User: The target is an Acinetobacter HicB-family antitoxin: MIKENLIYPVLKEVDQGMINLHSEDFNITVHVFDEDIIKGISEIKKSIILKMMELSKNNEIIPLPNFKDIKNKEMIYLEINSDFIKANTERVNMTIPKNLLALIDEIGLNRSNYVSNLIWQDIFKKISK

The starting antibody Fv is: VH: EVQLVQSGAEVKKPGESLKISCKGSGYDYIYDMFGWVRQMPGKGLEWMGIIDLYFGDKRYSPSFQGQVTISADKSISTAYLQWSSLKASDTAMYYCARLSHKPGSAGALDYWGQGTLVTVSS VL: QSVLTQPPSVSGAPGQRVTISCTGSSSNIGKSKYVHWYQQLPGTAPKLLIYGKGNRPSGVPDRFSGSKSGTSASLAITGLQSEDEADYYCQSVDGSNFILVFGGGTKLTVL

Predicted structure:
Amino acid sequence: MIKENLIYPVLKEVDQGMINLHSEDFNITVHVFDEDIIKGISEIKKSIILKMMELSKNNEIIPLPNFKDIKNKEMIYLEINSDFIKANTERVNMTIPKNLLALIDEIGLNRSNYVSNLIWQDIFKKISK
Amino acid sequence: EVQLVQSGAEVKKPGESLKISCKGSGYDYIYDMFGWVRQMPGKGLEWMGIIDLYFGDKRYSPSFQGQVTISADKSISTAYLQWSSLKASDTAMYYCARLSHKPGSAGALDYWGQGTLVTVSS
Amino acid sequence: QSVLTQPPSVSGAPGQRVTISCTGSSSNIGKSKYVHWYQQLPGTAPKLLIYGKGNRPSGVPDRFSGSKSGTSASLAITGLQSEDEADYYCQSVDGSNFILVFGGGTKLTVL
């Protein structure tokens, strides 16, 4: 499987220490103060990842990076690893207690689907902190 | 549609505490910054301060530093403005407003709450 | 009290053009990229009217326009209508520890 990192342009607009970081591709804006630019970059990156996860969960198209209309603008470029969203399913070998597997079966759920949903919930919580 | 809904009007006496709220809804963005603006009777708009709803980072206008407390509860998309001890001079309309997400709009307040009238009298 | 200076009132007849000035300083309008304008109709919350370098939000007629030069800004209203009777505020960023600053407001009277 070929890993692909996407690079998204983000418009940086500064007015007297107020910074606006805007992703046109996702229609996301983060406001930060100039001393907090690193925090702002982290914030908009997290926002983009969360939006990508939401779109993926809803089977919606994730926007590809669009580099048009960047002329005469101050841009920053964010490398986003989206493999966790775009990866096809892979078979993995795991050892899980029999009693837990039996409980999943007893409530009528598919084992792989149940585990995948738990991974989704845990990752979403950690990114949304 | 984006909405900012503020808590209802308050009638208070000097020395009492008060906490008013502003709840945002109707948009997809994870991060918002809400500002508070005071309008005294018959007067103009005064910037009070701003808060990042998600991280709780806040800045106050020098005129309001130490006079009020701005806070947020991100789980319900709500910002708060509170006084520990109200004065008659705090009688005013208080608006919350959101920083605009549009390109070219740094510092603009694009959506406003309906206002909360606070009356402080003996 | 206001950092930005506006005339307290302006007036015009229907169909005329009026302008509302907004005078700041080198620490706000003089250094800022943007000046924003708000309309406050009687008994209502303010509404964003003009932002940035003269941009109009959706739903704002093109007879409203904004400009900025030096330490001053101007809101122009052409084809004046009775519904334009309102208070108008300019707003900028002042460059210390992040401060939004408003003008004192201008009451526009039609007729």
């Amino acid at each position: 499987m070929i890993k692909e990192n996407l690079i998204y342009p983000v418009l940086k607009e500064v007015d007297q220490g107020m910074i606006n970081l805007h992703s046109e591709d996702f229609n996301i804006t983060v406001h930060v103060f100039d001393e907090d630019i690193i925090k702002g970059i982290s914030e908009i990156k997290k926002s983009i990842i969360l939006k990508m996860m939401e779109l993926s969960k809803n089977n919606e198209i994730i926007p590809l990076p669009n580099f048009k209309d960047i002329k005469n603008k101050e841009m920053i470029y964010l490398e986003i690893n989206s493999d966790f969203i775009k990866a096809n399913t892979e078979r993995v070998n795991m050892t899980i207690p029999k009693n837990l597997l039996a409980l999943i079966d007893e409530i009528g759920l598919n084992r792989s689907n149940y585990v995948s949903n738990l991974i989704w919930q845990d990752i979403f919580k950690k990114i949304s902190k | 549609e984006v909405q900012l809904v503020q808590s209802g009007a308050e009638v208070k006496k000097p020395g009492e505490s008060l906490k008013i709220s502003c709840k945002g809804s109707g948009y997809d963005y994870i991060y918002d910054m809400f500002g508070w603006v005071r309008q005294m009777p018959g007067k103009g708009l005064e910037w009070m301060g701003i808060i990042d709803l998600y991280f709780g980072d806040k800045r106050y206008s020098p005129s309001f530093q130490g006079q009020v407390t701005i806070s947020a509860d991100k789980s319900i998309s709500t910002a708060y403005l509170q006084w520990s001890s109200l004065k008659a001079s705090d009688t005013a309309m208080y608006y919350c407003a959101r920083l605009s997400h549009k390109p070219g709009s740094a510092g603009a307040l694009d959506y406003w709450g309906q206002g909360t009238l606070v009356t402080v009298s003996s | 009290q206001s950092v930005l200076t506006q005339p307290p009132s302006v007036s015009g007849a229907p169909g005329q053009r009026v302008t509302i000035s907004c005078t700041g300083s080198s620490s706000n309008i003089g250094k800022s990229k943007y000046v924003h304008w708000y309309q406050q109709l009687p008994g209502t919350a303010p509404k964003l009217l003009i932002y940035g370098k003269g941009n109009r939000p959706s739903g704002v007629p093109d007879r409203f326009s904004g400009s900025k030069s030096g330490t001053s800004a101007s809101l122009a209203i052409t084809g004046l209508q009775s519904e334009d009777e309102a208070d108008y505020y300019c707003q900028s960023v002042d460059g210390s520890n992040f401060i939004l600053v408003f003008g004192g407001g201008t009451k526009l009277t039609v007729l």

Where do they meet?

Reply: Structures and binding outcomes here are all computed predictions, not measurements. Numbering is sequential along each chain.

Heavy-chain CDR3 lies across the target's strands, from Glu13 to His31. Heavy-chain CDR1 and CDR2 reach target Phe33 and a helix bearing Lys39 and Glu43, while the light-chain loops surround target Gln16.

User: What does heavy-chain Pro103Leu + light-chain Lys31Asn do?

Reply: It ranks worse, so the starting design remains the template. Originally, the proline rests against target Leu11 and His22, and the lysine against target Gln16. The variant has no reliable pose, leaving its contacts unknown and neither substitution singled out.

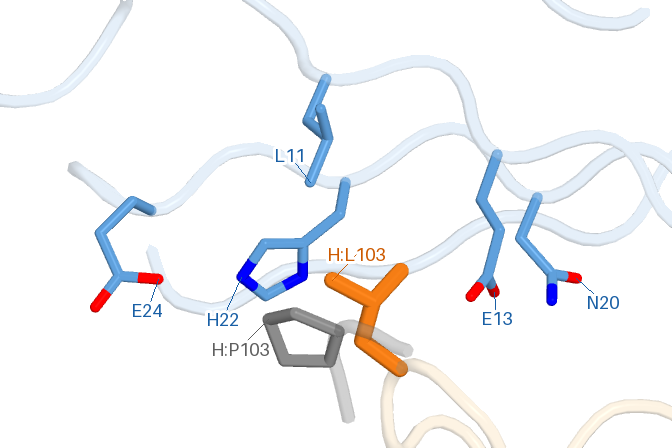
Heavy-chain Pro103Leu, old side chain gray and new orange, with target residues including Leu11 and His22 in blue. These views use one predicted model apiece and draw its polar contacts as dashes; the discussion ignores those that don't recur across predictions.

User: And heavy-chain Gly104Arg?

Reply: Predicted binding is about the same, and the template stays. This CDR3 position keeps its backbone hydrogen bond to target Glu13. Arginine adds packing there but approaches positively charged target Lys73, and light-chain Gly95 loses its bond to target Gln16. These effects may cancel.

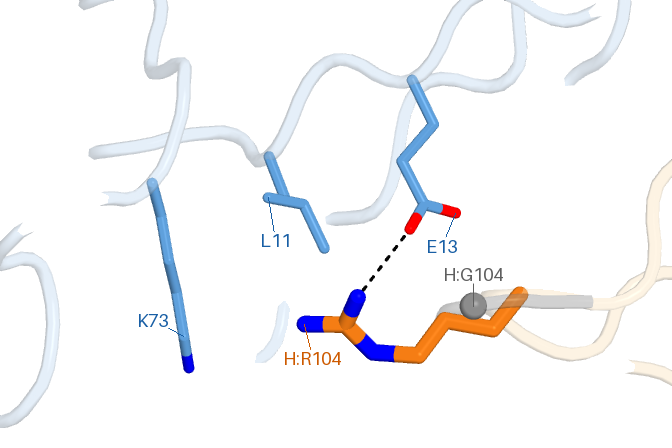
Heavy-chain Gly104Arg with target Leu11, Glu13 and Lys73.

User: How about heavy-chain Asp52Gly + light-chain Ser96Thr?

Reply: This design ranks better and becomes the template. The CDR2 aspartate sits near target Glu43, so replacing it with glycine, which makes no lasting contact, plausibly relieves repulsion between two acids. The threonine only grazes target Gln16 and Gly17, where serine has no steady contact.

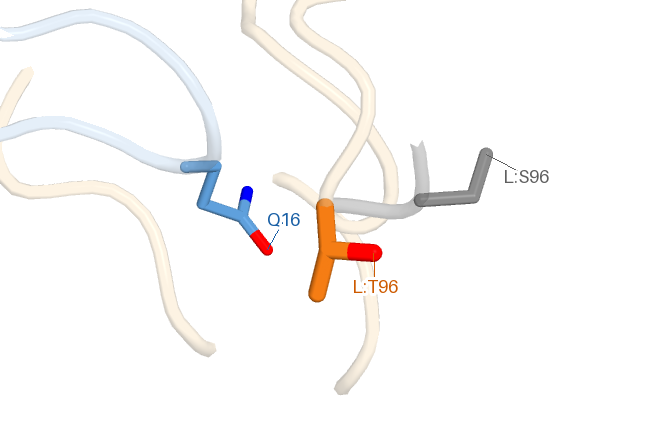
Light-chain Ser96Thr with target Gln16.

User: Heavy-chain Asp57Val + Lys58Ile?

Reply: Predicted binding is weaker, so both are dropped. Valine still meets target Phe33 but cannot make aspartate's salt bridge to target Lys39. Isoleucine gives up lysine's faint contact with Phe33. The lost charge pair may matter more, though the two are not separated.

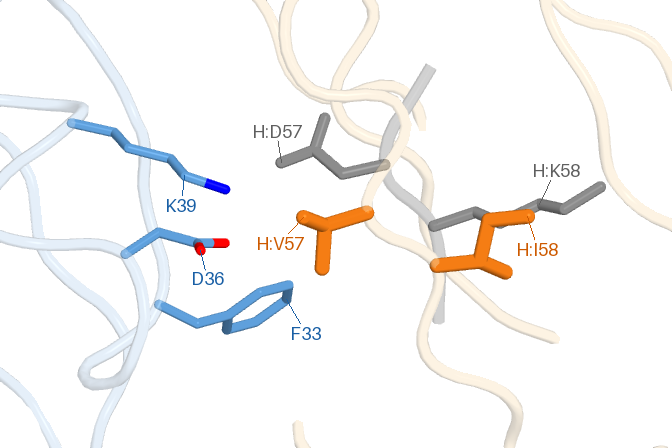
Heavy-chain Asp57Val + Lys58Ile with target Phe33, Asp36 and Lys39.

User: What comes of heavy-chain Phe55Ile + Leu99Val?

Reply: It ranks far worse than the template. Phenylalanine spans target Lys39 and Glu43 on the helix, whereas isoleucine reaches only Lys39. Valine keeps leucine's contact with target His31. Both replacements are smaller and branch nearer the backbone, so either could loosen the fit.

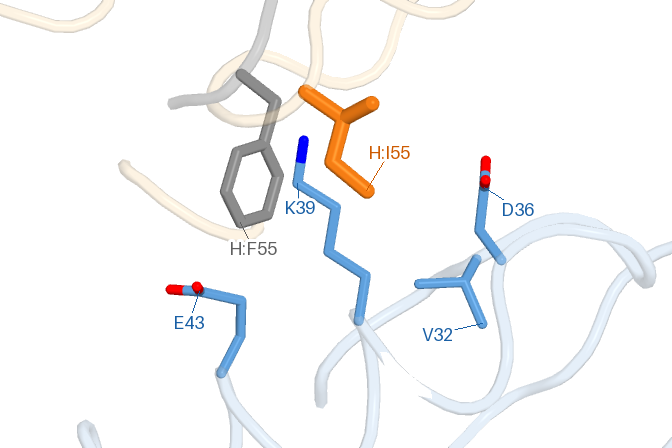
Heavy-chain Phe55Ile with target Val32, Lys39 and Glu43.

User: And light-chain Gly95Leu?

Reply: Predicted binding is much weaker, and the template is kept. This CDR3 glycine just brushes target Gln16. The leucine variant cannot be placed with confidence, so contacts do not explain the drop.

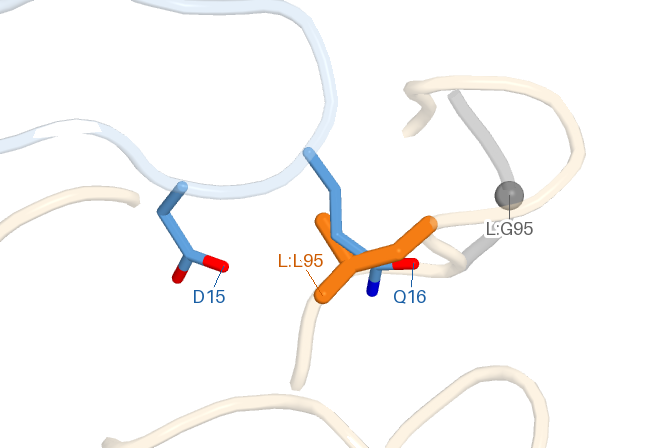
Light-chain Gly95Leu laid onto the earlier design's pose, with target Asp15 and Gln16.

User: What about heavy-chain Ala106Pro?

Reply: Predicted binding is stronger, making this the template. Alanine hardly reaches target Asp15 and Asn20, while proline sits against target Glu13 and Asn20. Light-chain Tyr34 also gains packing with Asp15. The proline ring probably fills space over the strands and may stiffen heavy-chain CDR3.

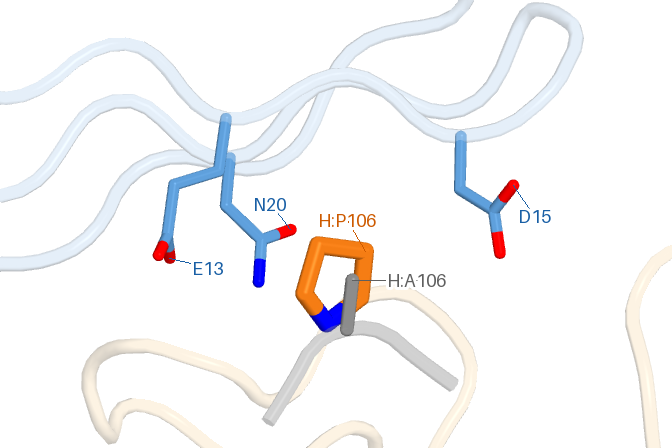
Heavy-chain Ala106Pro with target Glu13, Asp15 and Asn20.

User: Heavy-chain Tyr54His?

Reply: The ranking is essentially unchanged, so tyrosine stays. Both rings lie against target Glu43. Histidine trades tyrosine's hydrogen bond to the target Lys129 backbone for one to Glu43, apparently an even exchange.

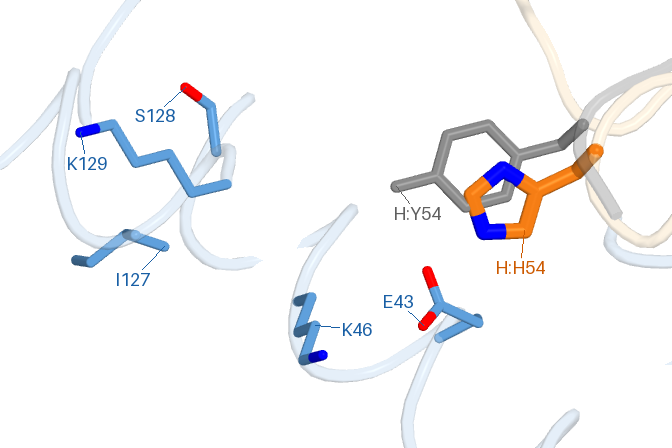
Heavy-chain Tyr54His with target Glu43, Lys46 and Lys129.

User: How does heavy-chain Leu99Gly + heavy-chain Ser105Asp + light-chain Gly95Arg fare?

Reply: It ranks far worse and is set aside. Glycine gives up nearly all of leucine's packing with target Met18 and His31. Aspartate puts a negative charge beside target Glu13, which serine only skims. Arginine replaces a backbone bond to target Gln16 with packing and forms a salt bridge to target Asp34. The cavity and repulsion may outweigh that bridge.

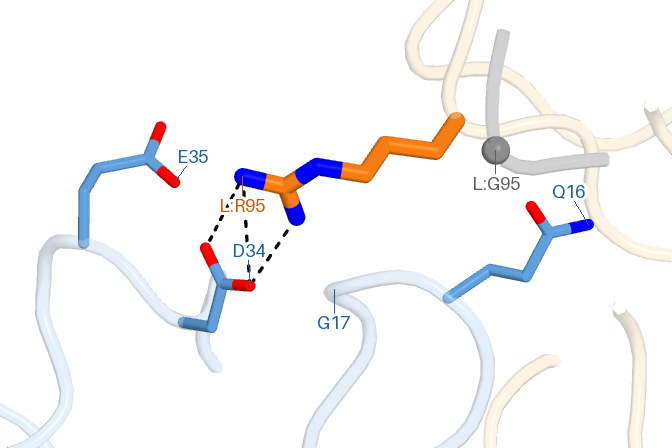
Light-chain Gly95Arg with target Gln16 and Asp34.

User: And heavy-chain Met33Trp + Ile50Phe + Arg59Tyr?

Reply: This design ranks about level with the template, which stays. Tryptophan covers target His31 and Phe33 as methionine does, and phenylalanine meets Phe33 more fully than isoleucine. Tyrosine keeps arginine's Phe33 contact but swaps its salt bridge to target Glu35 for a hydrogen bond to Lys39 and packing with Asp34. Heavy-chain Tyr31 also shifts from target Val30 and Glu43 toward Ile28 and Ser47. The aromatic bulk seems to rearrange contacts without net benefit.

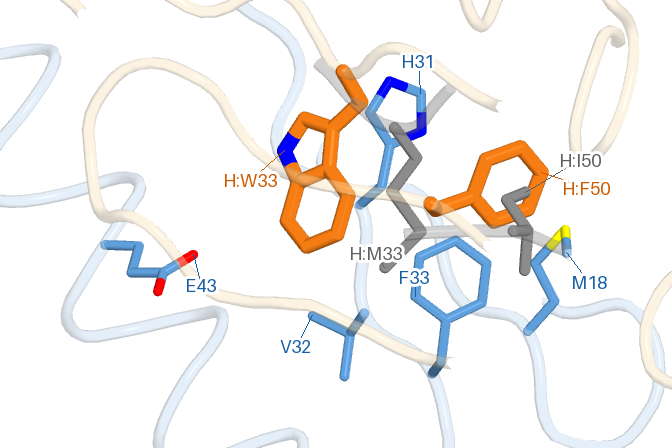
Heavy-chain Met33Trp + Ile50Phe with target Met18, His31 and Phe33.

User: What does heavy-chain Gly104Lys do?

Reply: Predicted binding is weaker, so glycine remains. The backbone bond to target Glu13 persists, but lysine forms no salt bridge with it. Light-chain Ser32 moves its hydrogen bond from target Asp15 to Gln16, suggesting a shifted fit without clearly explaining the loss.

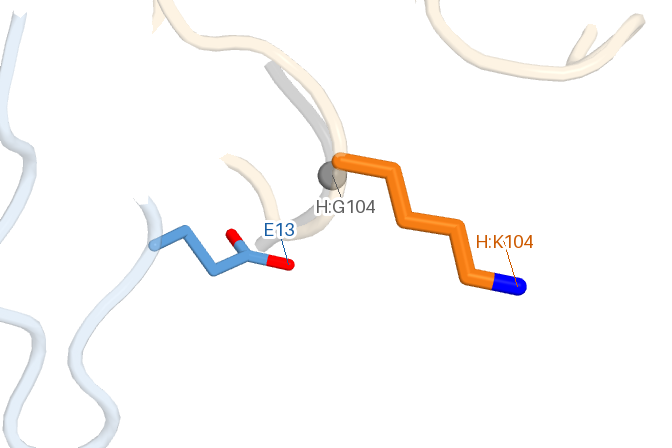
Heavy-chain Gly104Lys with target Glu13.

User: Heavy-chain Phe55Leu + light-chain Val93Ser + light-chain Gly95Leu?

Reply: Predicted binding hardly changes, and none is carried forward. Heavy-chain Leu55 loses most of the ring's contact with target Lys39 and Glu43. Serine exchanges valine's packing with target Asp15 and Met18 for hydrogen bonds to Asp15 and Gln16, keeping its backbone bond. Light-chain Leu95 leans on Gln16 in place of glycine's backbone bond. That leucine is therefore tolerated in this setting, perhaps helped by the smaller, polar serine nearby.

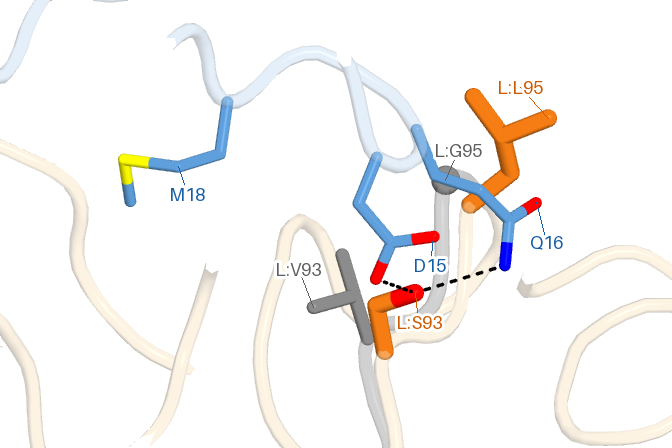
Light-chain Val93Ser + Gly95Leu with target Asp15, Gln16 and Met18.

User: How about heavy-chain Tyr54Phe?

Reply: It ranks about the same, leaving the template as is. Without the hydroxyl, the bond to the target Lys129 backbone disappears, and the ring lies against target Leu50 and Ser128 instead of Glu43. That bond appears dispensable.

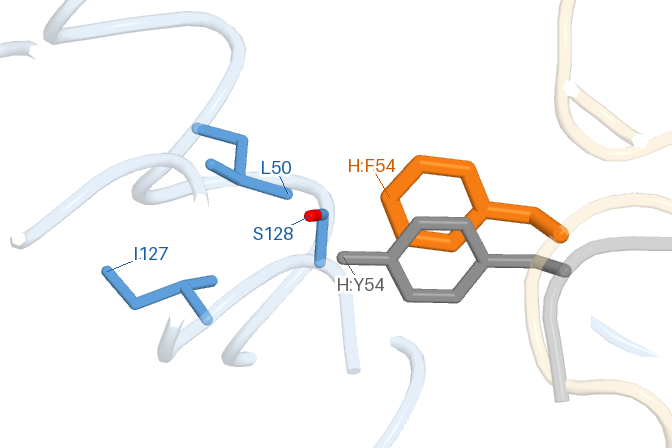
Heavy-chain Tyr54Phe, the old binder laid onto the new pose, with target Leu50, Ile127 and Ser128.

User: And heavy-chain Asp57Glu + Leu99Val?

Reply: The pair ranks worse and is not kept. Glutamate makes a salt bridge to target Lys39, which aspartate lacks in this template, but loses target Phe33 and stays near acidic Asp36. Valine holds target His31 while losing Met18, and heavy-chain His101 loses a backbone bond to target His22. Every design that shortens heavy-chain Leu99 has weaker predicted binding, suggesting its reach matters, though it never changes alone.

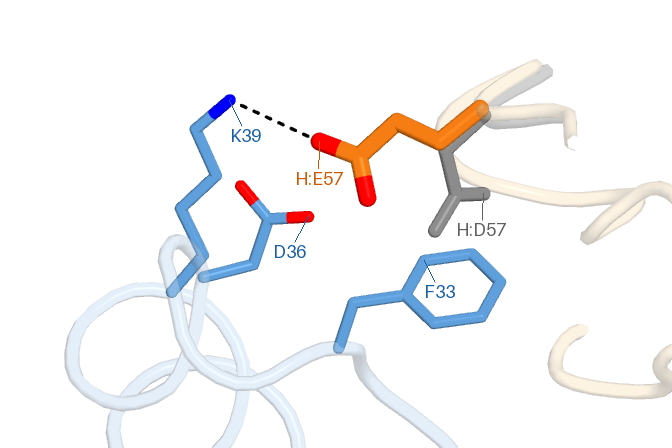
Heavy-chain Asp57Glu with target Phe33, Asp36 and Lys39.

User: What about heavy-chain Gly104Arg on the current template?

Reply: Here it ranks far worse, so glycine stays. Arginine again keeps the backbone bond to target Glu13 and approaches target Lys73, but now adds no packing, and heavy-chain Pro103 loses target Leu11. A loop containing heavy-chain Pro106 may be less able to accommodate a long, positive side chain, which would also fit the lysine result.

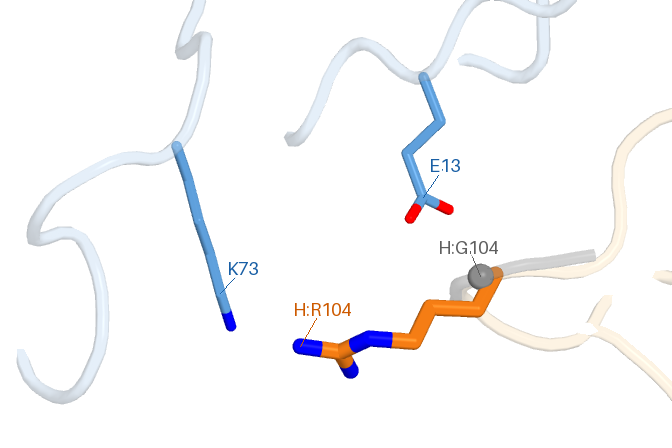
Heavy-chain Gly104Arg with target Glu13 and Lys73.

User: Heavy-chain Gly52Asn + Tyr54His + Gly107Ser?

Reply: Predicted binding is stronger, and all three enter the template. Asparagine bonds to the target His31 backbone, where glycine offers nothing, without restoring a negative charge. Histidine again bonds to target Glu43 instead of Lys129. Serine both hydrogen-bonds to and rests against target Asp15, whereas glycine only skims target Met18. Heavy-chain His101 loses some contacts, while heavy-chain Tyr31, Phe55 and Pro106 gain packing. Since histidine alone is neutral, the gain probably involves asparagine, serine or the combination.

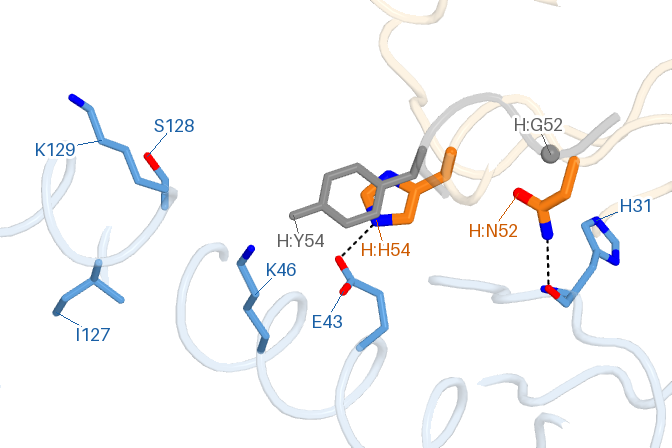
Heavy-chain Gly52Asn + Tyr54His with target His31, Glu43 and Lys129.

User: And light-chain Thr96Ser?

Reply: The ranking holds steady, and threonine is retained. Either residue only brushes target Gln16, Gly17 and Asp34. This neutral reversal suggests that heavy-chain Asp52Gly supplies the gain in the earlier pair, although the background differs.

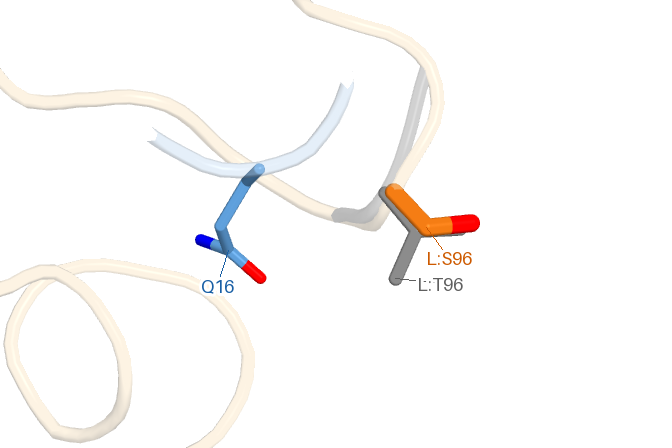
Light-chain Thr96Ser with target Gln16.

User: Which design is best overall?

Reply: The one carrying heavy-chain Asp52Asn + Tyr54His + Ala106Pro + Gly107Ser and light-chain Ser96Thr. It ranks far better than the start, with a confidently predicted interface.

Its sequence is: VH: EVQLVQSGAEVKKPGESLKISCKGSGYDYIYDMFGWVRQMPGKGLEWMGIINLHFGDKRYSPSFQGQVTISADKSISTAYLQWSSLKASDTAMYYCARLSHKPGSPSALDYWGQGTLVTVSS VL: QSVLTQPPSVSGAPGQRVTISCTGSSSNIGKSKYVHWYQQLPGTAPKLLIYGKGNRPSGVPDRFSGSKSGTSASLAITGLQSEDEADYYCQSVDGTNFILVFGGGTKLTVL

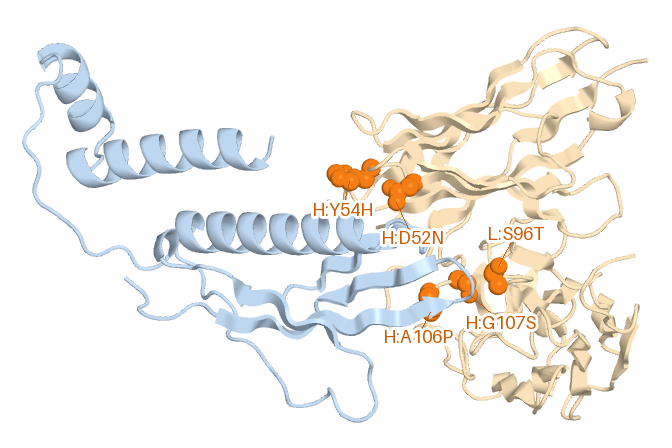
The final complex, target pale blue and binder pale orange, with side chains that differ from the start as orange spheres.

User: What does this target want from a binder?

Reply: The predictions favor hydrophobic cover over target Met18, His31 and Phe33, supplied by heavy-chain Met33, Ile50 and Leu99 and light-chain Phe98. Along the target helix, they favor rings at heavy-chain 31, 54 and 55, with a neutral residue such as asparagine nearby at 52. Heavy-chain Asp57 and Arg59 pair with target Lys39 and Glu35.

Over the strands, they favor a compact heavy-chain CDR3, with prolines at 103 and 106, glycine at 104 and a small hydrogen-bond donor at 107. Light-chain 27, 93, 95 and 98 hold target Gln16 through their backbones, so added bulk, as at 95, may depend on its neighbors.

The predictions argue against acids facing target Glu43 or Glu13, long positive side chains at heavy-chain 104, and smaller residues at heavy-chain 99, though only position 104 among these is changed in isolation.